# A minibinder against the long helix of a YbaB/EbfC protein

The target, a YbaB/EbfC DNA-binding family protein from Actinokineospora auranticolor: MERQIDEWATQVRAKAETYQRLNTEMDSITGTGEAAGGDVRVTVNRAGVVTALELPEQLSGMRGPTLSGEIMRAIQRAQATLGDKVVGLMRERVPEDTASIATTADAYARQFPDVDGESDTPATPTPKPPTTTDDLDSFDANAFRTVFDNPDQF

The starting binder, 63 residues long: SADEVLRMVEEFKEKVKDNPIKSLFADPVEASVKEMLKLMSSERAKRYFYRKLSSIIEIVLRN

Co-folded model of the target and the binder:
Amino acid sequence: MERQIDEWATQVRAKAETYQRLNTEMDSITGTGEAAGGDVRVTVNRAGVVTALELPEQLSGMRGPTLSGEIMRAIQRAQATLGDKVVGLMRERVPEDTASIATTADAYARQFPDVDGESDTPATPTPKPPTTTDDLDSFDANAFRTVFDNPDQF
Amino acid sequence: SADEVLRMVEEFKEKVKDNPIKSLFADPVEASVKEMLKLMSSERAKRYFYRKLSSIIEIVLRN
């Protein structure tokens, strides 16, 4: 019986270490984005919250509304990098969970769209529909659970 | 005892319920623990199992 318990413990410990490592690595994910030719640099955390805004010592020749637009572009670019990083980490650590990976990729794409290909408006973005707020309030944690509702995987 | 092992799993589930990554681990572990308990008739074996399970749960809870 102790041999069977040791074999069980070895398998479950390996999975525990995988999920602990995934959780730790997910908390460390950041996105970065640049604008204004590299003069504006923004860093966001995994949730898309700005944690750093870097500007050069001299920022001459730029009007306030233009700078505001460039900062917003840098934020959006930083946020748009998060999906690939989160999905890439999930594929490395839990490649068998293709449903959660796909759902997470879709959620990040909805919440943090890449706007570089969609807009030529430099300073005055069009009003957004309120669905972006709903996406933040409705982040689907259940998608992370789908694979583990199948006991054959453990 | 089997009750002690199951209470430890239930406590673990409560502690991780708000973490979406750690909670993905909890339900398969509970199912696996219940299957293992069916194979045990000895309180010595259940105590050994309890110690092994406790150390594994600490790995997940440490972060």
């Amino acid at each position: 019986m102790e041999r069977q318990i040791d074999e069980w413990a070895t398998q479950v410990r390996a999975k525990a270490e995988t999920y602990q490592r995934l959780n730790t690595e997910m908390d460390s994910i950041t996105g970065t984005g640049e604008a204004a030719g590299g003069d504006v640099r923004v860093t966001v955390n995994r949730a898309g919250v700005v944690t750093a805004l870097e500007l050069p010592e001299q920022l001459s020749g730029m009007r306030g509304p233009t700078l505001s637009g460039e900062i917003m572009r840098a934020i959006q670019r930083a946020q748009a990098t998060l999906g690939d990083k989160v999905v890439g980490l999930m594929r490395e650590r839990v490649p068998e969970d293709t449903a959660s990976i796909a759902t997470t990729a879709d959620a990040y794409a909805r919440q943090f769209p890449d706007v570089d290909g969609e807009s030529d408006t430099p300073a005055t973005p069009t009003p957004k529909p309120p669905t972006t707020t709903d996406d933040l309030d409705s982040f689907d944690a259940n998608a992370f659970r789908t694979v583990f509702d199948n006991p054959d995987q453990f | 005892s089997a009750d002690e092992v199951l209470r430890m799993v239930e406590e673990f589930k409560e502690k991780v319920k708000d973490n979406p990554i750690k909670s993905l681990f909890a339900d398969p572990v509970e199912a696996s623990v219940k299957e293992m308990l069916k194979l045990m008739s000895s309180e010595r074996a259940k105590r050994y199992f309890y110690r092994k399970l406790s150390s594994i749960i600490e790995i997940v809870l440490r972060n």

The site ran along the target's N-terminal helix, from Met1 to Asn23. The binder's second helix followed target Trp8, Val12, Ala16 and Tyr19, while its third lay beside target Ile5, Asp6, Ala9 and Arg13. Every structure and binding effect described here was computed, and none was measured. Each mutant was built on, and compared with, the best design so far, the incumbent. All swaps were in the binder.

## From target Asn23 toward Trp8

The sequence containing leucine in place of Lys22 was predicted to bind more tightly, and became the incumbent. Both side chains rested against target Asn23, so the contacts did not explain the gain, though an uncharged residue may have been easier to bury there.

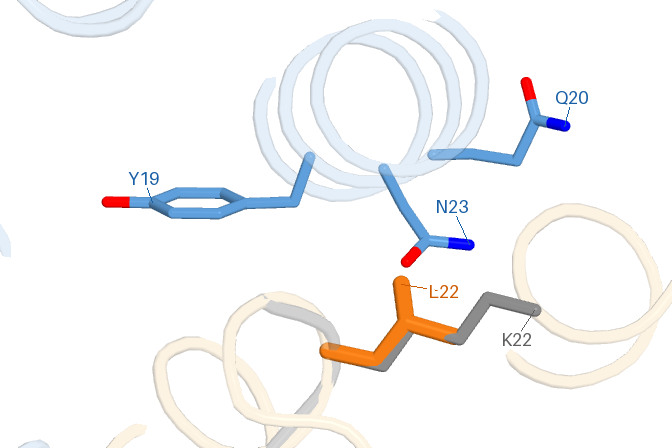
Leucine in place of Lys22 near target Tyr19, Gln20 and Asn23, with the old binder laid onto the new pose, the old side chain gray, the new one orange and target residues blue. Each close-up shows one of several predicted models, with close polar atoms joined by dashes; the description keeps to bonds found in a majority of the models.

With histidine in place of Asn19, tyrosine in place of Ser23 and methionine in place of Val33, the binder appeared to fall far short of the incumbent in predicted affinity. Binder Asn19's hydrogen bond to target Asn23 disappeared, the methionine only grazed target Trp8 where valine had fitted against it, and the tyrosine merely brushed target Thr103. No single swap could be blamed.

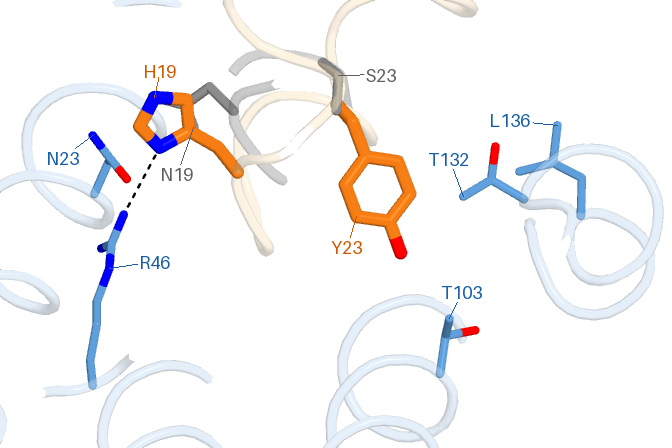
Histidine in place of Asn19 and tyrosine in place of Ser23, with target Asn23, Arg46 and Thr103.

Introducing tyrosine in place of Phe25, alanine in place of Val29 and valine in place of Ile56 sharply decreased the computed affinity. The tyrosine hydrogen-bonded to the backbone of target Val12, while the alanine lost a marginal contact with that residue. Binder Ile56 had spanned target Trp8, Ala9, Val12 and Arg13, but the shorter valine reached only Arg13, plausibly leaving the hydrophobic center underfilled.

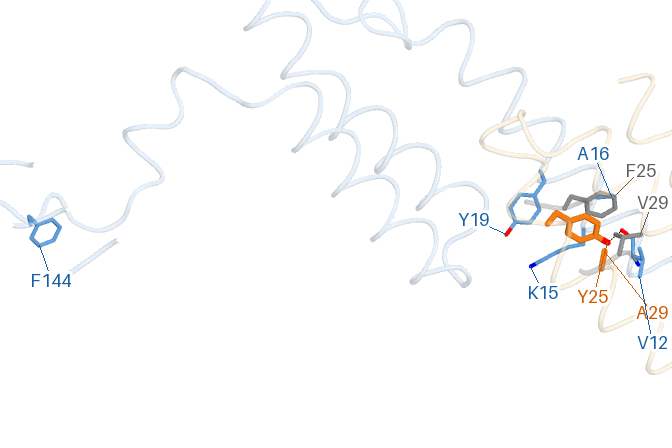
Tyrosine in place of Phe25 and alanine in place of Val29, with target Val12, Lys15, Ala16 and Tyr19.

## Around target Asp6 and Trp8

The mutant with glutamate in place of Lys52 was predicted to bind about as tightly as the incumbent. The lysine had formed a salt bridge with target Asp6 while sitting close to the like charge of target Arg13. Glutamate paired with Arg13 instead, so either charge could apparently find a partner.

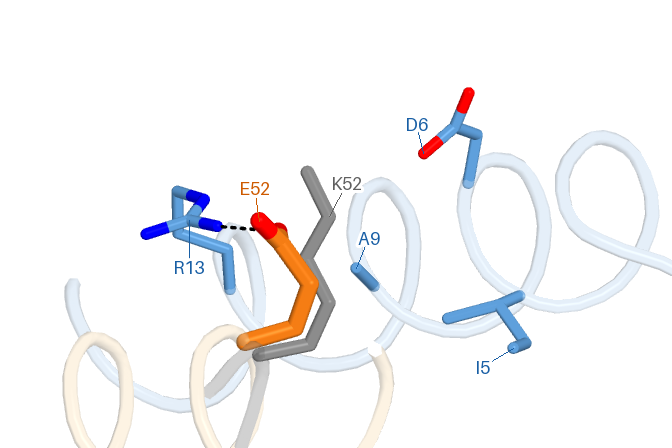
Glutamate in place of Lys52, with target Ile5, Asp6, Ala9 and Arg13.

With isoleucine in place of Leu22, isoleucine in place of Val33 and valine in place of Arg44, the modelled binder roughly matched the incumbent. The isoleucines preserved the contacts with target Asn23 and Trp8, as suited such conservative swaps, and the arginine had only skimmed target Glu2.

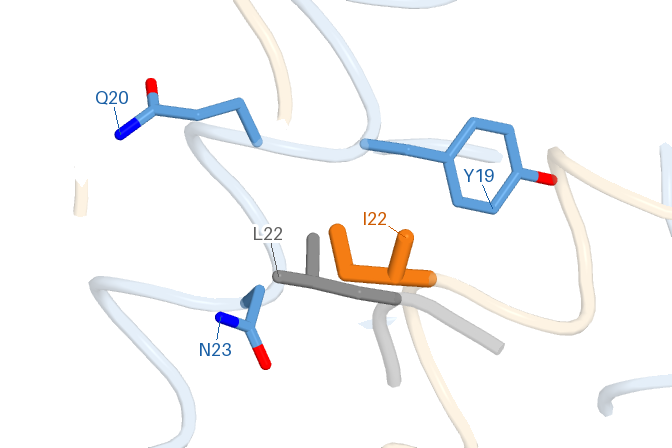
Isoleucine in place of Leu22, with target Tyr19, Gln20 and Asn23.

Introducing serine in place of Met36 left the predicted affinity essentially unchanged. Methionine had lain across target Ile5 and Trp8, whereas serine hardly reached Trp8. Binder Phe49 also covered both, which perhaps made the methionine dispensable.

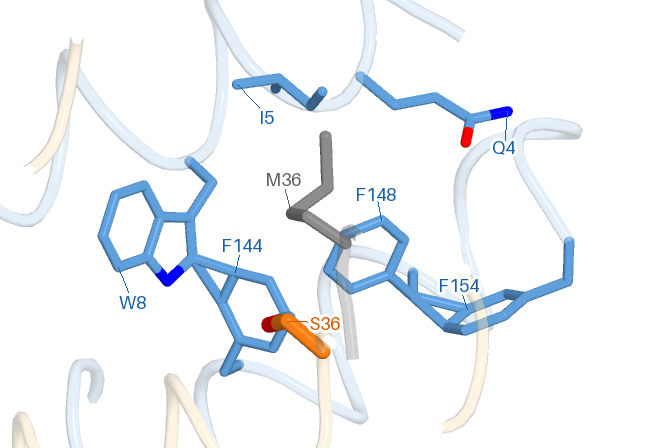
Serine in place of Met36, with target Gln4, Ile5 and Trp8.

The sequence containing alanine in place of Lys17, phenylalanine in place of Tyr48 and methionine in place of Phe49 was expected to bind about as well as the incumbent. Position 17 lay off the interface. The new phenylalanine stayed against target Glu2, Ile5 and Asp6 but lacked tyrosine's hydrogen bond to Asp6, suggesting that this bond mattered little. The methionine kept target Trp8 and let go of Ile5.

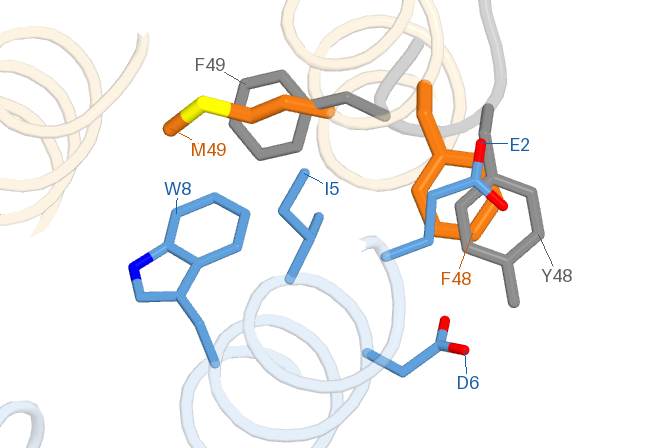
Phenylalanine in place of Tyr48 and methionine in place of Phe49, with target Glu2, Ile5, Asp6 and Trp8.

With valine in place of Tyr48, leucine in place of Lys52 and asparagine in place of Val60, the binder was predicted to do far worse than the incumbent. It could not be placed reliably on the target, so its contacts were unknown. The swaps removed both polar partners of target Asp6 and put an amide where valine had met target Ala16, and either change might have contributed.

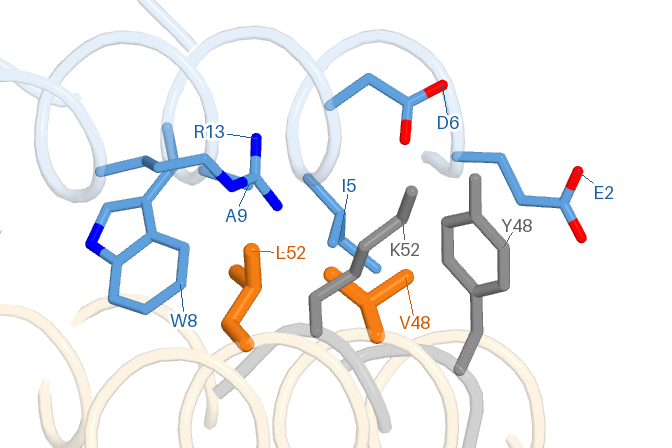
Leucine in place of Lys52 and valine in place of Tyr48, laid onto the earlier design's pose, with target Glu2, Ile5, Asp6 and Arg13.

## The third helix and the edges of the site

Introducing tyrosine in place of Asn19, aspartate in place of Ser55 and methionine in place of Ile56 greatly decreased the computed affinity. The hydrogen bond to target Asn23 was lost, and the aspartate formed no salt bridge with nearby target Arg13. Methionine retained only target Val12 from isoleucine's broad footprint, hinting that shape mattered as well as hydrophobicity.

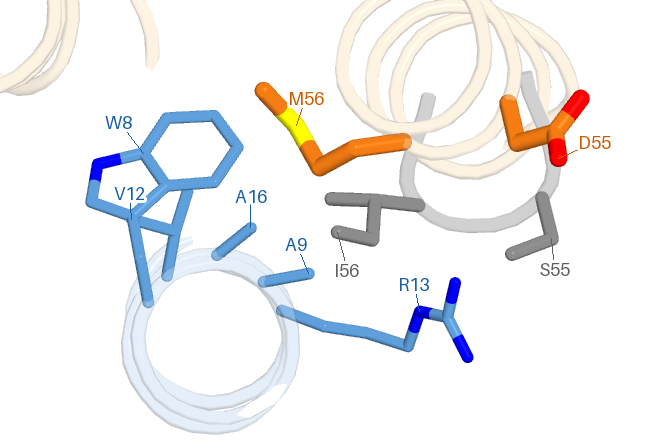
Methionine in place of Ile56 and aspartate in place of Ser55, with target Trp8, Ala9, Val12 and Arg13.

The sequence containing alanine in place of Pro20, tryptophan in place of Leu39 and histidine in place of Tyr48 showed little change in predicted binding. Histidine took over tyrosine's role, lying against target Glu2 and Ile5 and hydrogen-bonding to Asp6. The proline had been peripheral, and the tryptophan, for all its bulk, only grazed target Met1.

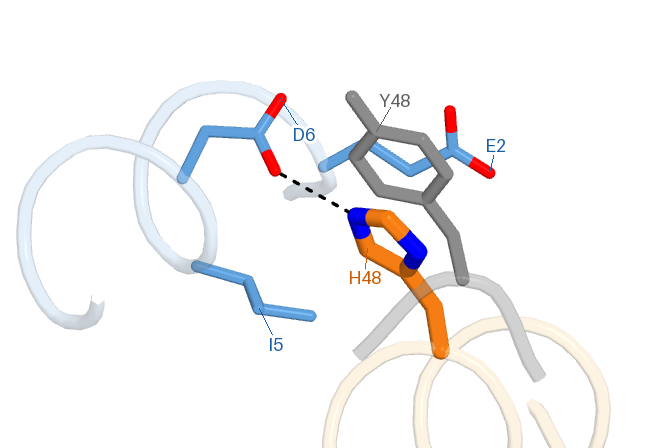
Histidine in place of Tyr48, with target Glu2, Ile5 and Asp6.

With glutamate in place of Asn19, tyrosine in place of Ala45 and tyrosine in place of Asn63, the modelled binder underperformed the incumbent. Glutamate kept the hydrogen bond to target Asn23, and binder Tyr45 gained contact with target Met1 and Glu2. Binder Asn63's hydrogen bonds to target Gln20 and Thr24 vanished, however, a possible source of the loss.

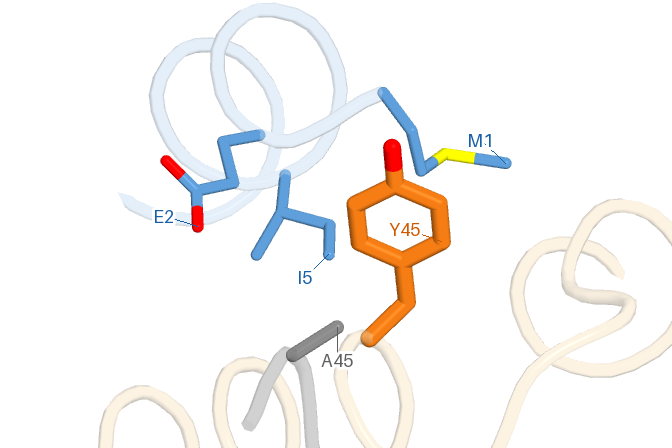
Tyrosine in place of Ala45, with target Met1, Glu2 and Ile5.

Introducing threonine in place of Ile56 decreased the predicted affinity. Threonine still met target Val12 and added a hydrogen bond to Arg13, but no longer reached Trp8 or Ala9. This lone swap suggested that a polar bond could not repay the lost nonpolar packing.

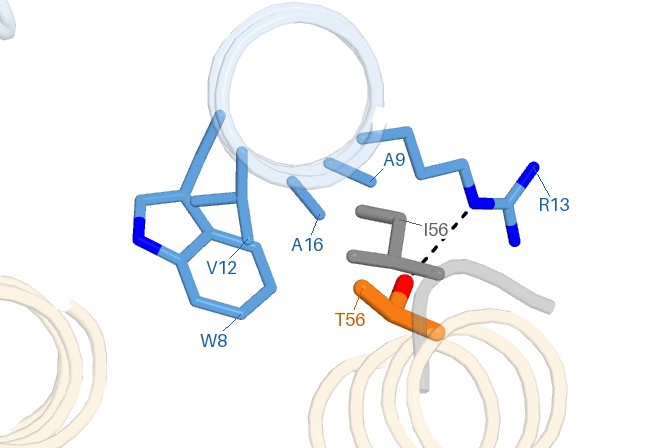
Threonine in place of Ile56, with target Trp8, Ala9, Val12 and Arg13.

## The second helix and its neighbors

The mutant with glutamate in place of Phe25, methionine in place of Ser32 and glutamate in place of Ile59 was predicted to bind much more loosely. Phenylalanine had covered target Val12, Lys15, Ala16 and Tyr19; its replacement kept only Tyr19 and brought a negative charge close to target Asp97, probably an unfavorable pairing. The methionine traded a hydrogen bond to target Trp8 for nonpolar contact, and binder Glu59 formed a salt bridge with target Arg13. The whole pose shifted, blurring individual effects.

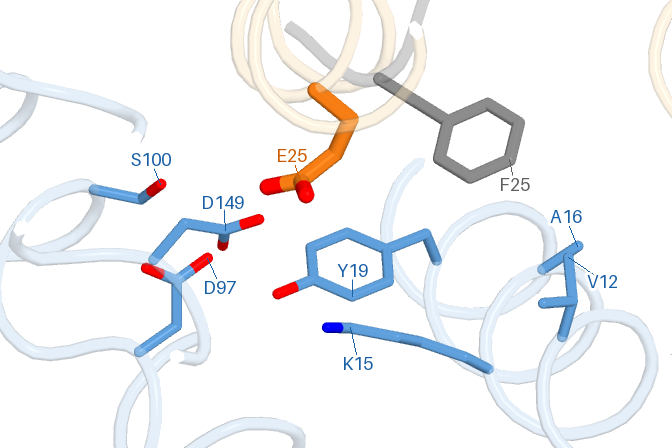
Glutamate in place of Phe25, with target Val12, Lys15, Ala16, Tyr19 and Asp97.

With alanine in place of Pro20 as the only swap, the binder was predicted to match the incumbent. Proline's faint contact with target Arg46 disappeared, apparently at no cost.

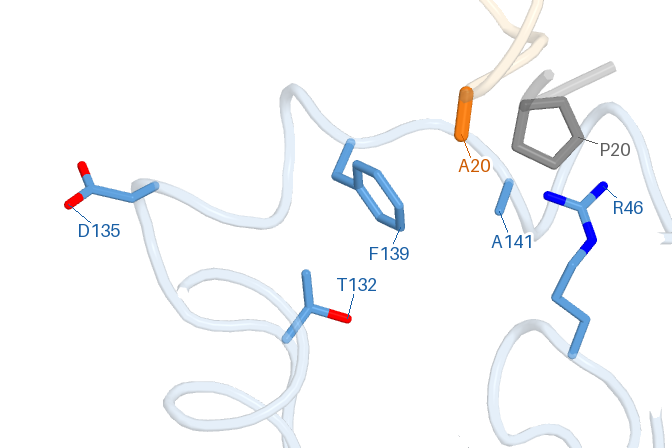
Alanine in place of Pro20, with target Arg46.

Introducing leucine in place of Phe25 increased the computed affinity, and this mutant became the incumbent. Leucine held target Lys15, Ala16 and Tyr19 but not Val12, and binder Val33 drew away from target Trp8. The contacts did not account for the gain, though evidently no ring was required.

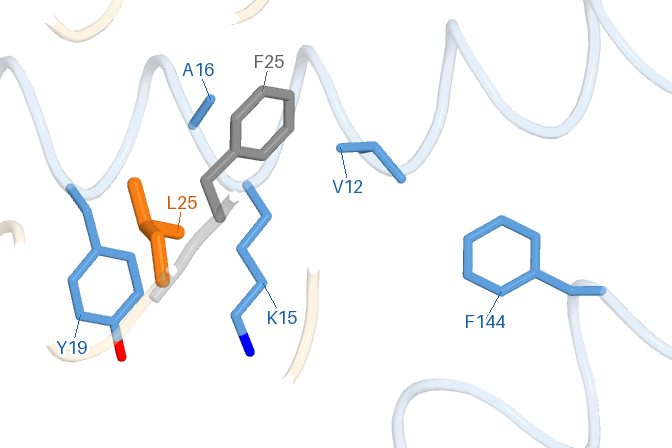
Leucine in place of Phe25, with target Val12, Lys15, Ala16 and Tyr19.

The sequence containing leucine in place of Pro20, aspartate in place of Ala45 and lysine in place of Tyr48 was predicted to bind more tightly, and was carried forward. The leucine reached target Ala107 and Tyr108 on another helix, and the aspartate settled against target Met1. Lysine replaced tyrosine's hydrogen bond with salt bridges to target Glu2 and Asp6, a natural match for this acidic patch, although the credit could not be divided.

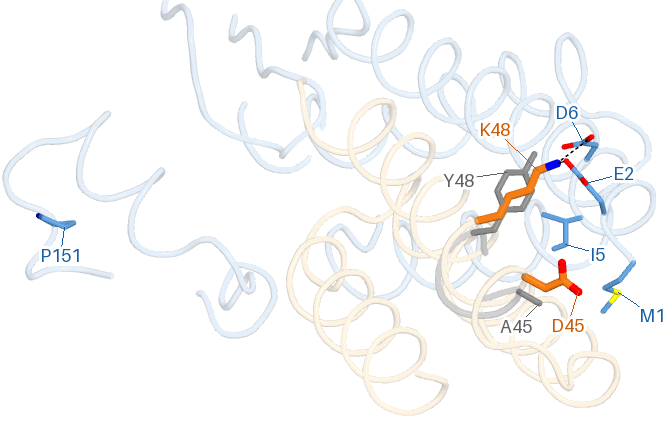
Lysine in place of Tyr48 and aspartate in place of Ala45, with target Met1, Glu2, Ile5 and Asp6.

With aspartate in place of Ser32, the modelled binder was about level with the incumbent. Both residues hydrogen-bonded to target Trp8, presumably through its indole NH. Aspartate also leaned on that residue, but binder Met36 lost touch with it.

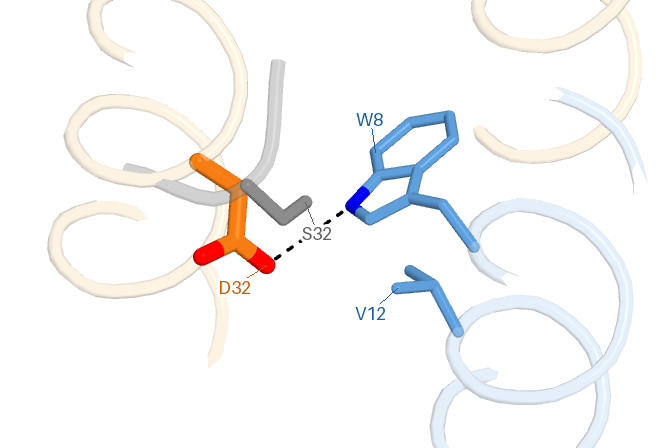
Aspartate in place of Ser32, with target Trp8 and Val12.

Introducing phenylalanine in place of Leu22, phenylalanine in place of Leu25 and glutamine in place of Pro28 increased the predicted affinity, giving a new incumbent. Binder Phe22 extended the contact with target Asn23 to Tyr19 and Gln20, and the restored Phe25 regained target Val12. Where proline had just brushed target Lys15, glutamine hydrogen-bonded to target Tyr19, Asp97 and Ser100. These gains came together, so they did not establish that phenylalanine itself beat leucine at position 25.

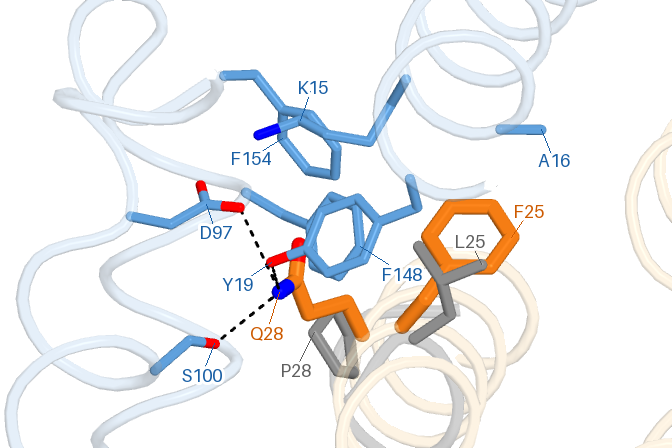
Glutamine in place of Pro28 and phenylalanine in place of Leu25, with target Lys15, Tyr19, Asp97 and Ser100 and the old binder laid onto the new pose.

## The whole interface

That mutant was the best overall, with a confidently modelled interface and far better predicted binding than the start. It differed from the starting binder by Leu20, Phe22, Gln28, Asp45 and Lys48.

Its sequence: SADEVLRMVEEFKEKVKDNLIFSLFADQVEASVKEMLKLMSSERDKRKFYRKLSSIIEIVLRN

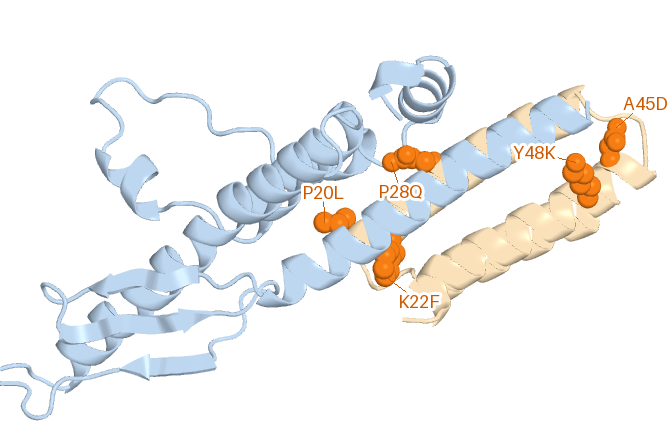
The final complex, with the target pale blue, the binder pale orange and side chains that differ from the start as orange spheres.

## What the target wants

The predictions favored a hydrophobic strip along the target's first helix. Binder Ile56 filled the space among target Trp8, Ala9, Val12 and Arg13, with leucine or phenylalanine at binder position 25 against target Ala16 and Tyr19, and a nonpolar residue at 22 beside target Asn23.

Around that strip, the best model used binder Lys48 against target Glu2 and Asp6, Gln28 among target Tyr19, Asp97 and Ser100, and Leu20 against target Thr104, though each arrived with other swaps. A small hydrogen-bonding partner at binder position 32 suited target Trp8. Binder position 36 tolerated serine, and 52 either charge.

The clearest thing to avoid was replacing binder Ile56, since every substitute came with weaker predicted binding, threonine even alone. On less direct evidence, the predictions also argued against tyrosine or glutamate at binder position 25, replacing binder Asn19 or Asn63, and leaving target Asp6 without a polar partner at either binder position 48 or 52.